# Interface edits in a minibinder against a bacterial DUF4384 domain-containing protein

Target sequence: MKTRGVIYHHKQLVFHNGFTGKKYLILLNSPGKNEPYLFVKTTSQKKDKPTTPGCIKNHSLFFIPSGKTFFKLDTWVQLFEIYPILPQDIDANKDITIDGSLNIKMIDDIVNCLFECEEDNISSVFKELLRPPIHDSLLKLKEKFDKSR

Starting minibinder, 63 residues: MYDGIEVRFRYDPSTGQLTIVLLQPNGGRFYLHTDSLDPEKIRARIDYALEKAELYDDPDDRQ

Computed backbone of the complex, before any changes:
């Protein structure tokens, strides 16, 4: 089972405008058997993007400054599109490789930012798939305490 | 409806999820996922996503 925060590299991603290119993707979920991998795209191209570290709510971007993570360049996580890939499509595609990972704090911050920016744009099935495994363990422990009272 | 973009829909009744597929003649593709079947909400979702992609989605990313 793959864990959230793993960074994939897609060498032949087809963009909305018809260009094909390389893209780093961040896995947002820990998919079970037959569950899709839910990714967000990244970009290192600044253009007119803000550089406030972390969540940039009104742009649906999360900014990661260079040199602190896997990302060697200043990187913006693009939260406005969840990019799902089925497990069999990852396994069969030689153009998709695992290149690194983010720590748990960082991936938690990214997912929280996603919900803060895009909650009304995320389907219910994707919201369930994005639920962190640690949160499940805490809910089960809380339920046990509540019942023992 | 959208200047040369073909809009297709894929509905999954087991989950209630609608996938909106935006196809350009040159092969460009954009996939959106929503719970809503309301045409006005679908239009707003497409408009929002295209605006953000035009502003921020860049090919040939490097590290």
């Amino acid at each position: 089972m793959k864990t959230r925060g793993v960074i994939y590299h897609h060498k032949q991603l087809v963009f909305h405008n018809g260009f094909t290119g390389k893209k780093y993707l961040i896995l947002l979920n820990s998919p079970g058997k037959n569950e899709p991998y839910l990714f967000v795209k990244t970009t290192s191209q600044k253009k007119d993007k803000p550089t406030t570290p972390g969540c940039i709510k009104n742009h649906s971007l999360f900014f990661i400054p260079s040199g602190k993570t896997f990302f060697k360049l200043d990187t913006w996580v693009q939260l406005f599109e969840i990019y799902p890939i089925l497990p069999q499509d990852i396994d069969a595609n030689k153009d998709i490789t695992i290149d690194g990972s983010l720590n748990i704090k960082m991936i938690d911050d990214i997912v929280n930012c996603l919900f803060e920016c895009e909650e009304d744009n995320i389907s219910s099935v994707f919201k369930e798939l994005l639920r962190p495994p640690i949160h499940d363990s805490l809910l089960k422990l809380k339920e046990k305490f509540d019942k023992s009272r | 409806m959208y200047d040369g973009i073909e809009v297709r829909f894929r509905y999954d009744p087991s989950t209630g999820q609608l996938t909106i597929v935006l196809l350009q003649p040159n092969g460009g593709r954009f996939y959106l996922h929503t719970d809503s079947l309301d045409p006005e909400k679908i239009r707003a979702r497409i408009d929002y996503a295209l605006e953000k992609a035009e502003l921020y989605d860049d090919p040939d990313d490097r590290q």

The site on the target includes a strand and loop around Phe15 and His16, a patch around Phe80, and a stretch from Glu118 to Phe126. The binder meets these mainly with two strands and a helix. Its acidic C-terminal tail runs along a polar surface bearing the target's Lys23, Lys41, Lys47 and Lys49.

All structures and binding outcomes here are computed, not measured. Each candidate edits the working design, meaning the best binder up to that point.

## 1. G28S, Y48T, D61Y and R62M

Binder Gly28 skims the target near His16, and Tyr48 hydrogen-bonds to target Ser60 and Glu118. In the tail, Asp61 bonds to target Lys22, Thr42 and Ser44, and the Arg62 backbone also bonds to that serine.

The four-edit variant is thought to leave this binder less able to bind the target. No reliable bound pose emerges, so the loss cannot be traced to any one edit.

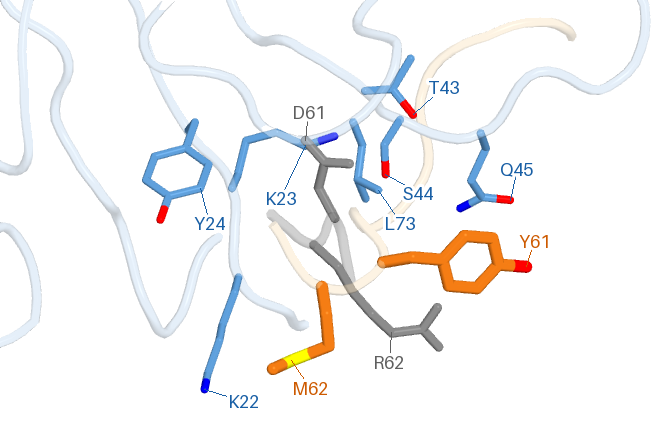
D61Y and R62M near target Lys22, Thr43 and Ser44, with old side chains gray, new ones orange and target residues blue. Dashes in these pictures mark polar contacts in a single prediction; the text follows the consensus of the predictions, so the two can differ.

## 2. D35Q

Binder Asp35, in a loop, rests against target Ser123 and Ser124 and hydrogen-bonds to the latter's backbone and side chain.

The predicted binding call for D35Q is a loss. The binder can no longer be placed with confidence. Glutamine is one carbon longer and may overshoot these closely spaced partners.

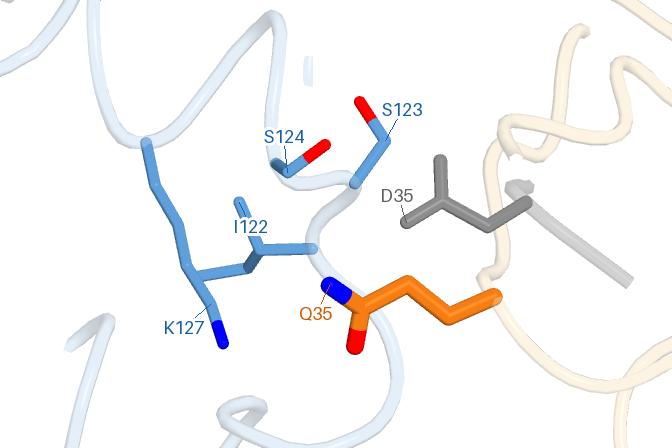
D35Q beside target Ser123 and Ser124.

## 3. D58L

In the binder's tail, Asp58 forms salt bridges with target Lys47 and Lys49 and hydrogen bonds with Thr43 and Lys23.

The D58L variant — no gain, no loss in predicted binding. Leucine keeps the backbone bond to target Lys23 and lies against Lys47. The salt bridges seem dispensable, perhaps because water competes for these charges.

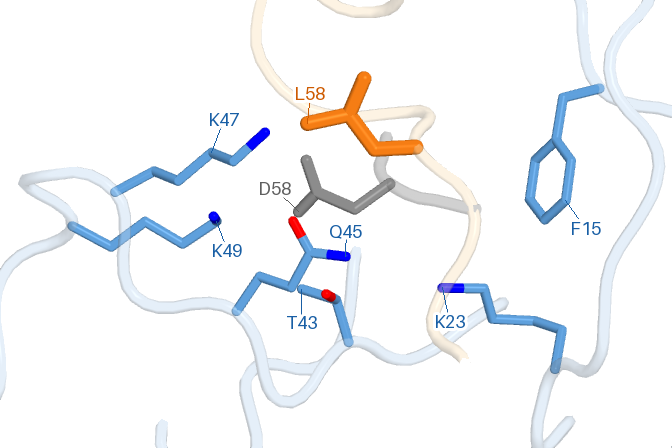
D58L among target Lys23, Thr43, Lys47 and Lys49.

## 4. D60L

Binder Asp60, also in the tail, only grazes target Phe15, Gly21, Lys22 and Gln45.

For D60L, modelled binding shows no change from the working design. Leucine merely brushes target Gln45, so it probably finds little surface to bury.

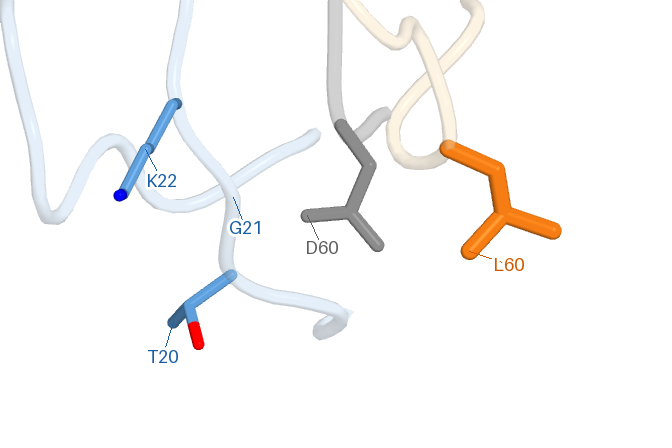
D60L near target Thr20, Gly21 and Lys22.

## 5. R45Q

Arg45, on the binder's helix, leans on target Asn121.

The R45Q variant is expected to leave this binder about as able to bind the target. Glutamine keeps the contact and adds a hydrogen bond to that asparagine's backbone, which may only repay the cost of displacing water.

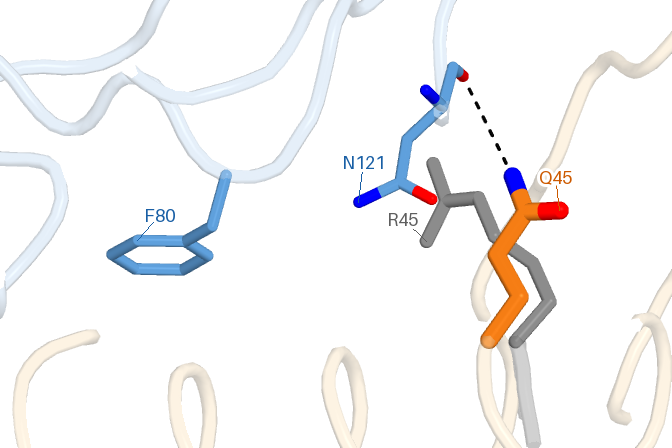
R45Q with target Phe80 and Asn121.

## 6. T15M, F30R, K52V and Q63L

Binder Thr15 touches target Val125 from a loop, strand residue Phe30 meets target His16 and Glu81, and helix residue Lys52 meets target Phe80. The binder's terminal Gln63 lies against target Tyr24 and Phe71 and bonds to Lys72, Leu73 and Thr75.

The computed binding call for this set is a loss, with no dependable pose. Leucine cannot make glutamine's side-chain hydrogen bonds, but any of the four edits could be responsible.

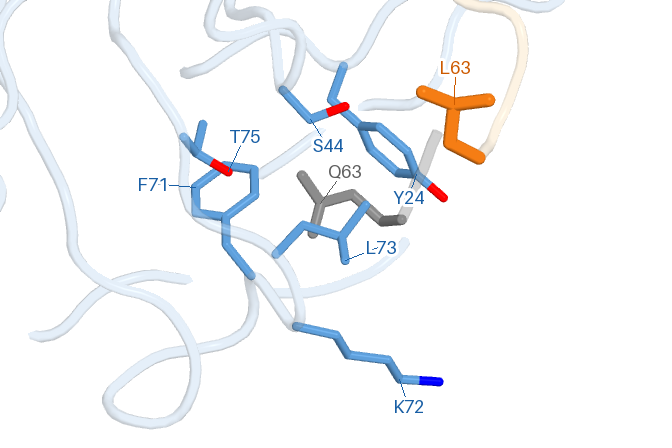
Q63L laid onto the working design's pose, near target Tyr24, Phe71, Leu73 and Thr75.

## 7. R45A

This edit trims binder Arg45, which rests on target Asn121, to a methyl group.

The R45A variant — neither gain nor loss in modelled binding. Alanine hardly reaches the asparagine, while binder His33 gains a backbone bond to target Ser123. The long arginine side chain appears to contribute little.

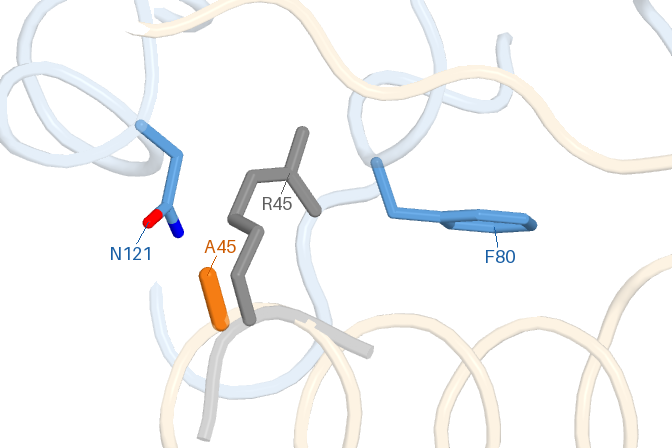
R45A with target Phe80 and Asn121.

## 8. R62H

Binder Arg62 holds target Ser44 through a hydrogen bond from the tail's backbone.

For R62H, predicted binding is level with the working design. Histidine only skims target Ser44 and Leu73, and the bond is gone, suggesting that the tail is held mainly elsewhere.

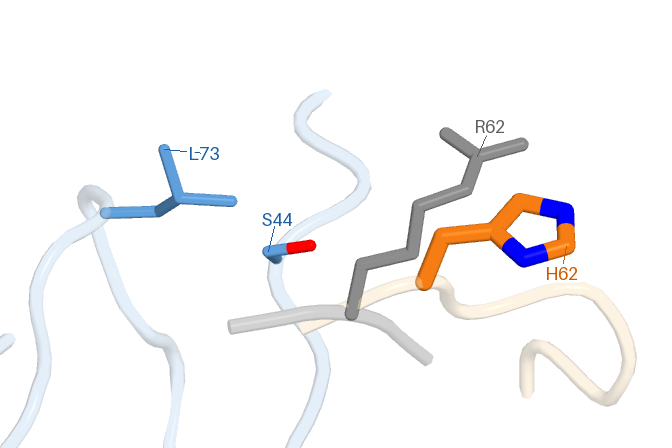
R62H near target Ser44 and Leu73.

## 9. D60R

This edit reverses the charge of binder Asp60, which has only glancing contacts, target Lys22 among them.

The D60R variant is thought to leave this binder just as able to bind the target. Arginine comes near the like charge of target Lys47, while binder Asp61 gains a salt bridge to target Lys23. Any repulsion seems small or offset.

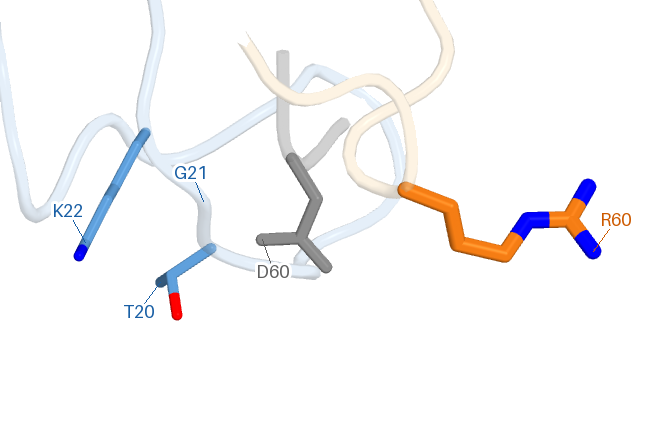
D60R near target Thr20, Gly21 and Lys22.

## 10. Q24I, Y56F, D57G and R62K

Binder Gln24, on a strand, bonds to the backbone of target His16, and helix residue Tyr56 nestles among target Lys49, His59, Leu61 and Phe80. In the tail, Asp57 pairs with target Lys41 and bonds to Gln78, but sits near the negative Glu81. Binder Arg62 bonds to target Ser44.

The predicted binding call for these edits is no change. Binder Phe56 keeps the ring's contacts, so the hydroxyl looks unnecessary. The other three new residues make scant contact. Glycine gives up both an attraction and a repulsion, which may roughly cancel.

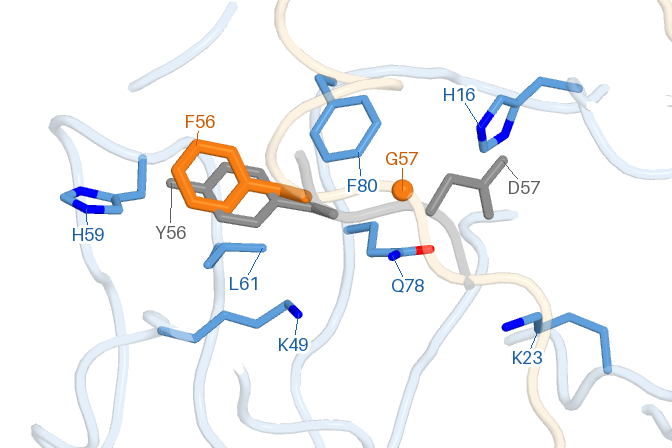
Y56F and D57G with target His16, His59, Leu61, Gln78 and Phe80.

## 11. D58K

A positive side chain replaces binder Asp58, the salt-bridge partner of target Lys47 and Lys49.

The D58K variant — no gain, no loss in computed binding. Lysine sits near target Lys47 despite their matching charges. As with leucine, the backbone bond to target Lys23 survives, and it may matter more than charge does.

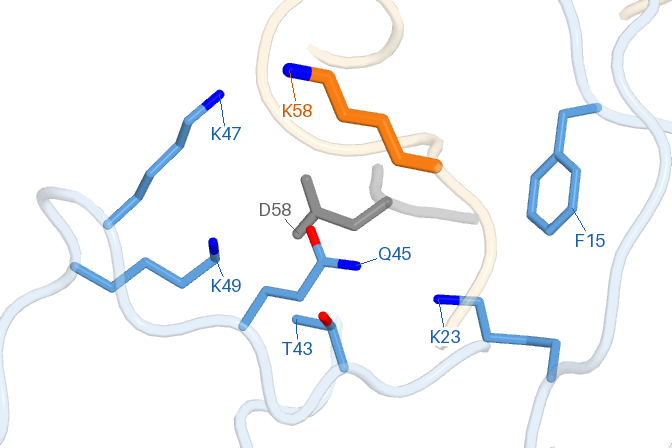
D58K among target Lys23, Thr43, Lys47 and Lys49.

## 12. Y31E

Tyr31, on the binder's third strand, makes only marginal contact with target Glu81.

For Y31E, predicted binding is an improvement on the working design, and the edit is carried forward. Glutamate touches the same target residue just as lightly, so the contacts do not explain the gain.

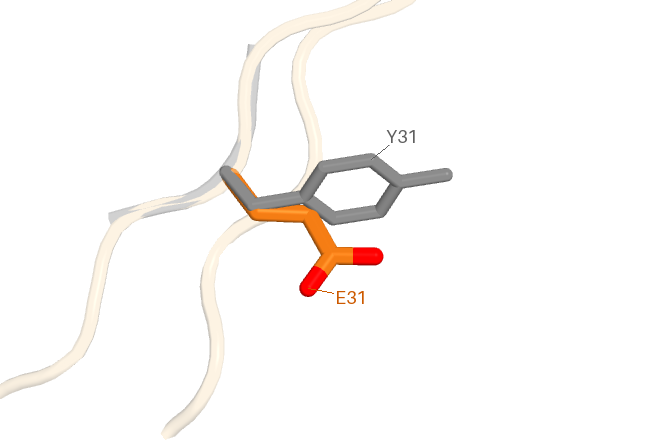
Y31E on the binder, with no target residue close enough to draw.

## 13. F30L, D35S, R45H and Y48R

Binder Phe30 lies against target His16 and Glu81, and binder Asp35 bonds to target Ser124. On the helix, Arg45 meets target Asn121 and Tyr48 bonds to target Glu118.

This variant is thought to leave the binder better able to bind the target, and all four edits join the working design. Binder Arg48 forms a salt bridge with target Glu118 and a hydrogen bond with Ser60. Binder Leu30 and His45 retain their predecessors' contacts, and Ser35 keeps the bonds to target Ser124, consistent with a preference for a short polar residue. The new charge pair is a plausible source of the gain, but no candidate isolates it.

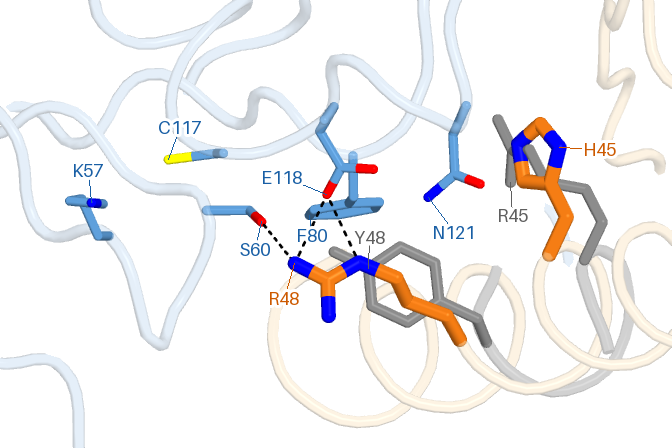
Y48R and R45H with target Ser60, Glu118 and Asn121.

## 14. N26H, D58S, D61M and Q63L

Binder Asn26 bonds from a loop to the backbone of target Asn17. In the tail, Asp58 pairs with target Lys47 and Lys49, while Asp61 pairs with target Lys23 and bonds to Ser44. Binder Gln63 bonds to the backbone of target Lys72 and Leu73.

The modelled binding call for this set is a large loss. Binder Met61 and Leu63 find no lasting contact, and His26 and Ser58 only graze the target. Removing several polar anchors at once probably releases the tail. Position 58 tolerates leucine and lysine, so suspicion falls more on 61 and 63, though neither is edited alone.

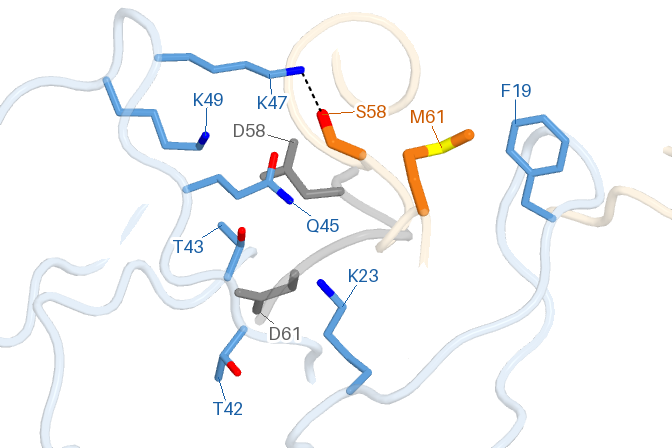
D58S and D61M near target Lys23, Thr43, Lys47 and Lys49.

## 15. L30M

Leu30, on the binder's third strand, rests against target His16 and Glu81.

The L30M variant — a keeper, predicted to bind the target better and now the working design. Methionine touches the same two residues. Its flexible, unbranched chain may fit them more closely, although the contacts show no difference.

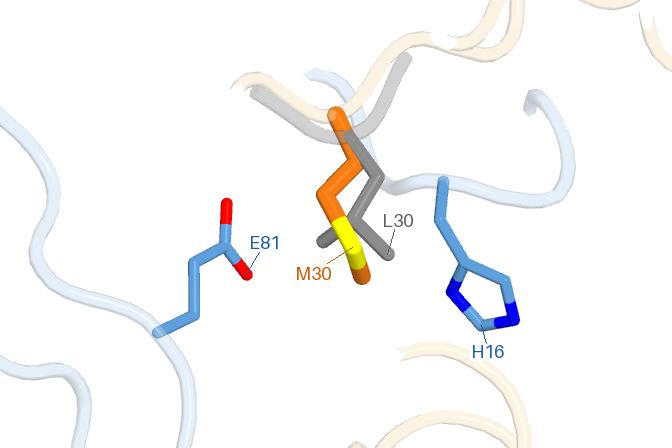
L30M against target His16 and Glu81.

## 16. A53Q

Ala53, on the binder's helix, sits against target His16.

For A53Q, predicted binding is a steep regression from the working design. No trustworthy pose remains. The likely cause is crowding, since a space suited to a methyl group may not admit glutamine.

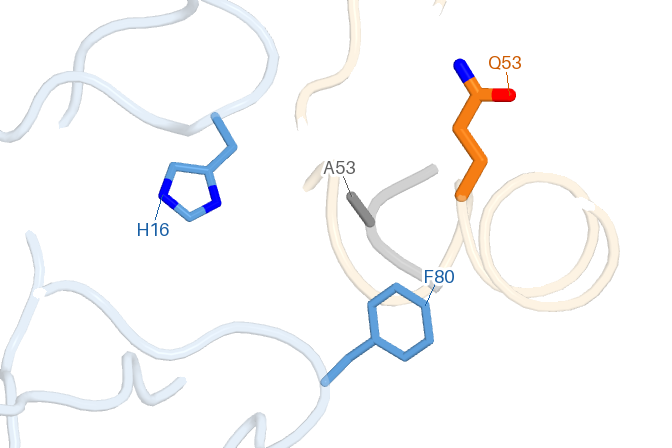
A53Q with target His16 and Phe80.

## 17. P59V

Pro59, in the binder's tail, lies on target Phe15 and Phe19.

The P59V variant is expected to leave this binder equally able to bind the target, so proline stays. Valine covers the same two residues, suggesting that compact nonpolar bulk matters more here than proline's rigidity.

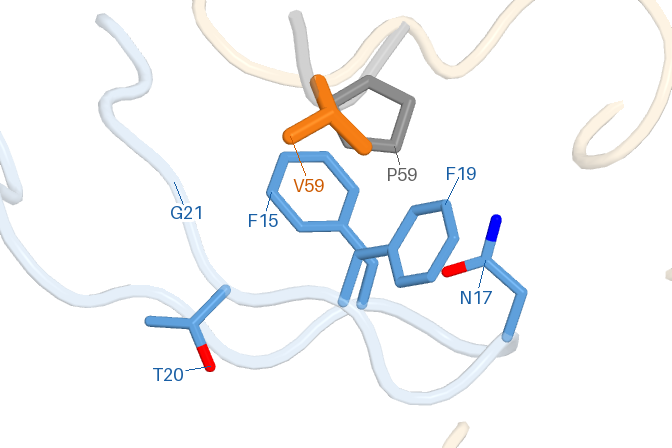
P59V beside target Phe15 and Phe19.

## 18. K52H

From the binder's helix, Lys52 touches target His59 and Phe80 and bonds to the backbone of Asn58.

The computed binding call for K52H is no change, and lysine stays. Histidine preserves the packing without the hydrogen bond, which therefore seems to add little.

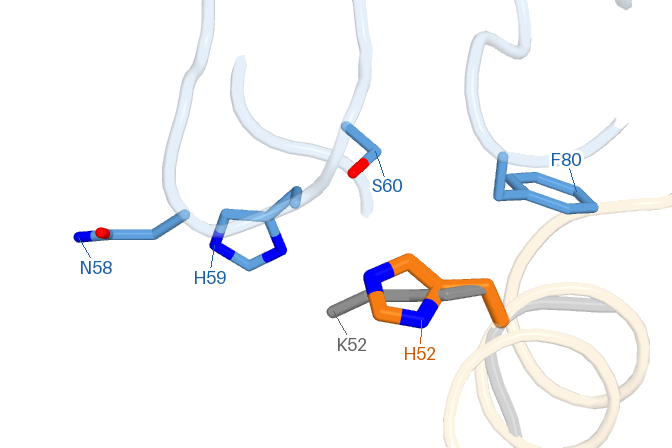
K52H with target Asn58, His59 and Phe80.

## 19. E31F

Binder Glu31 lies at the fringe of the interface, just brushing target Glu81 and Ile82.

The E31F variant — no gain, no loss in predicted binding, so glutamate stays. Phenylalanine is equally peripheral. Since it does about as well, neither negative charge nor removal of a ring readily explains the gain from Y31E.

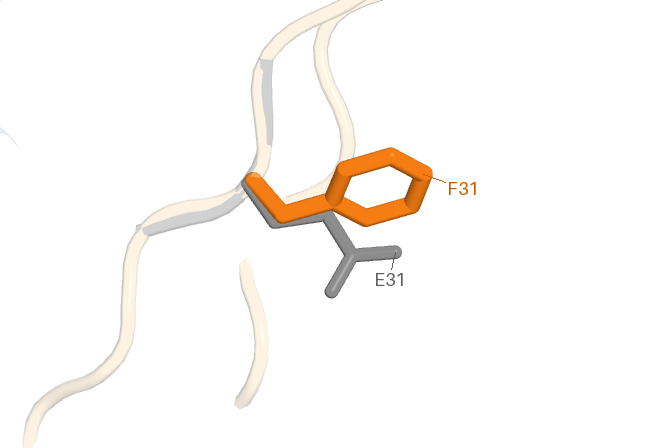
E31F on the binder, with no target residue close enough to draw.

## The resulting design and what the target wants

The best design overall is candidate 15: MYDGIEVRFRYDPSTGQLTIVLLQPNGGRMELHTSSLDPEKIRAHIDRALEKAELYDDPDDRQ

It differs from the start by F30M, Y31E, D35S, R45H and Y48R. Its predicted binding is far better, and its interface is modelled with confidence.

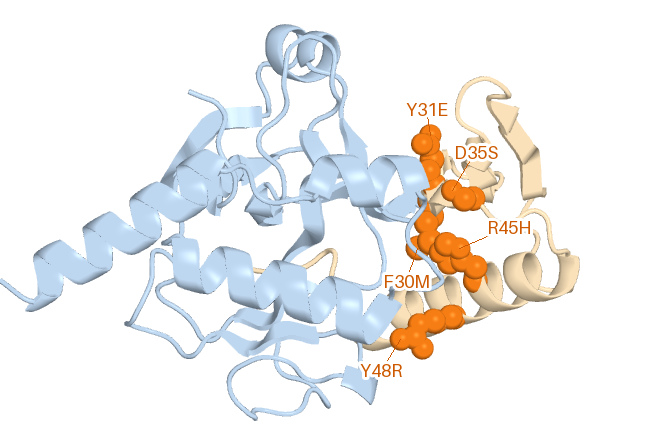
The whole final complex, with the target pale blue, the binder pale orange and side chains that differ from the start as orange spheres.

Around target His16, the predictions favor close nonpolar packing, with methionine over leucine at binder position 30 and a small alanine at 53. An aromatic ring at binder position 56 suits the target's Leu61 and Phe80, and proline or valine at 59 suits its Phe15 and Phe19.

At the polar contacts, the favored design has a short hydrogen-bonding residue at binder position 35 for target Ser124 and arginine at 48 for target Glu118. Its tail keeps Asp61 and Gln63 as anchors, although the evidence for 48, 61 and 63 comes only from combined edits. Glutamate or phenylalanine serves at binder position 31 for reasons that remain unclear, and 45, 52, 58, 60 and 62 accept the single edits tried.

The predictions argue against glutamine at binder positions 35 and 53, probably because of its length, and against replacing several of the tail's polar anchors with nonpolar side chains.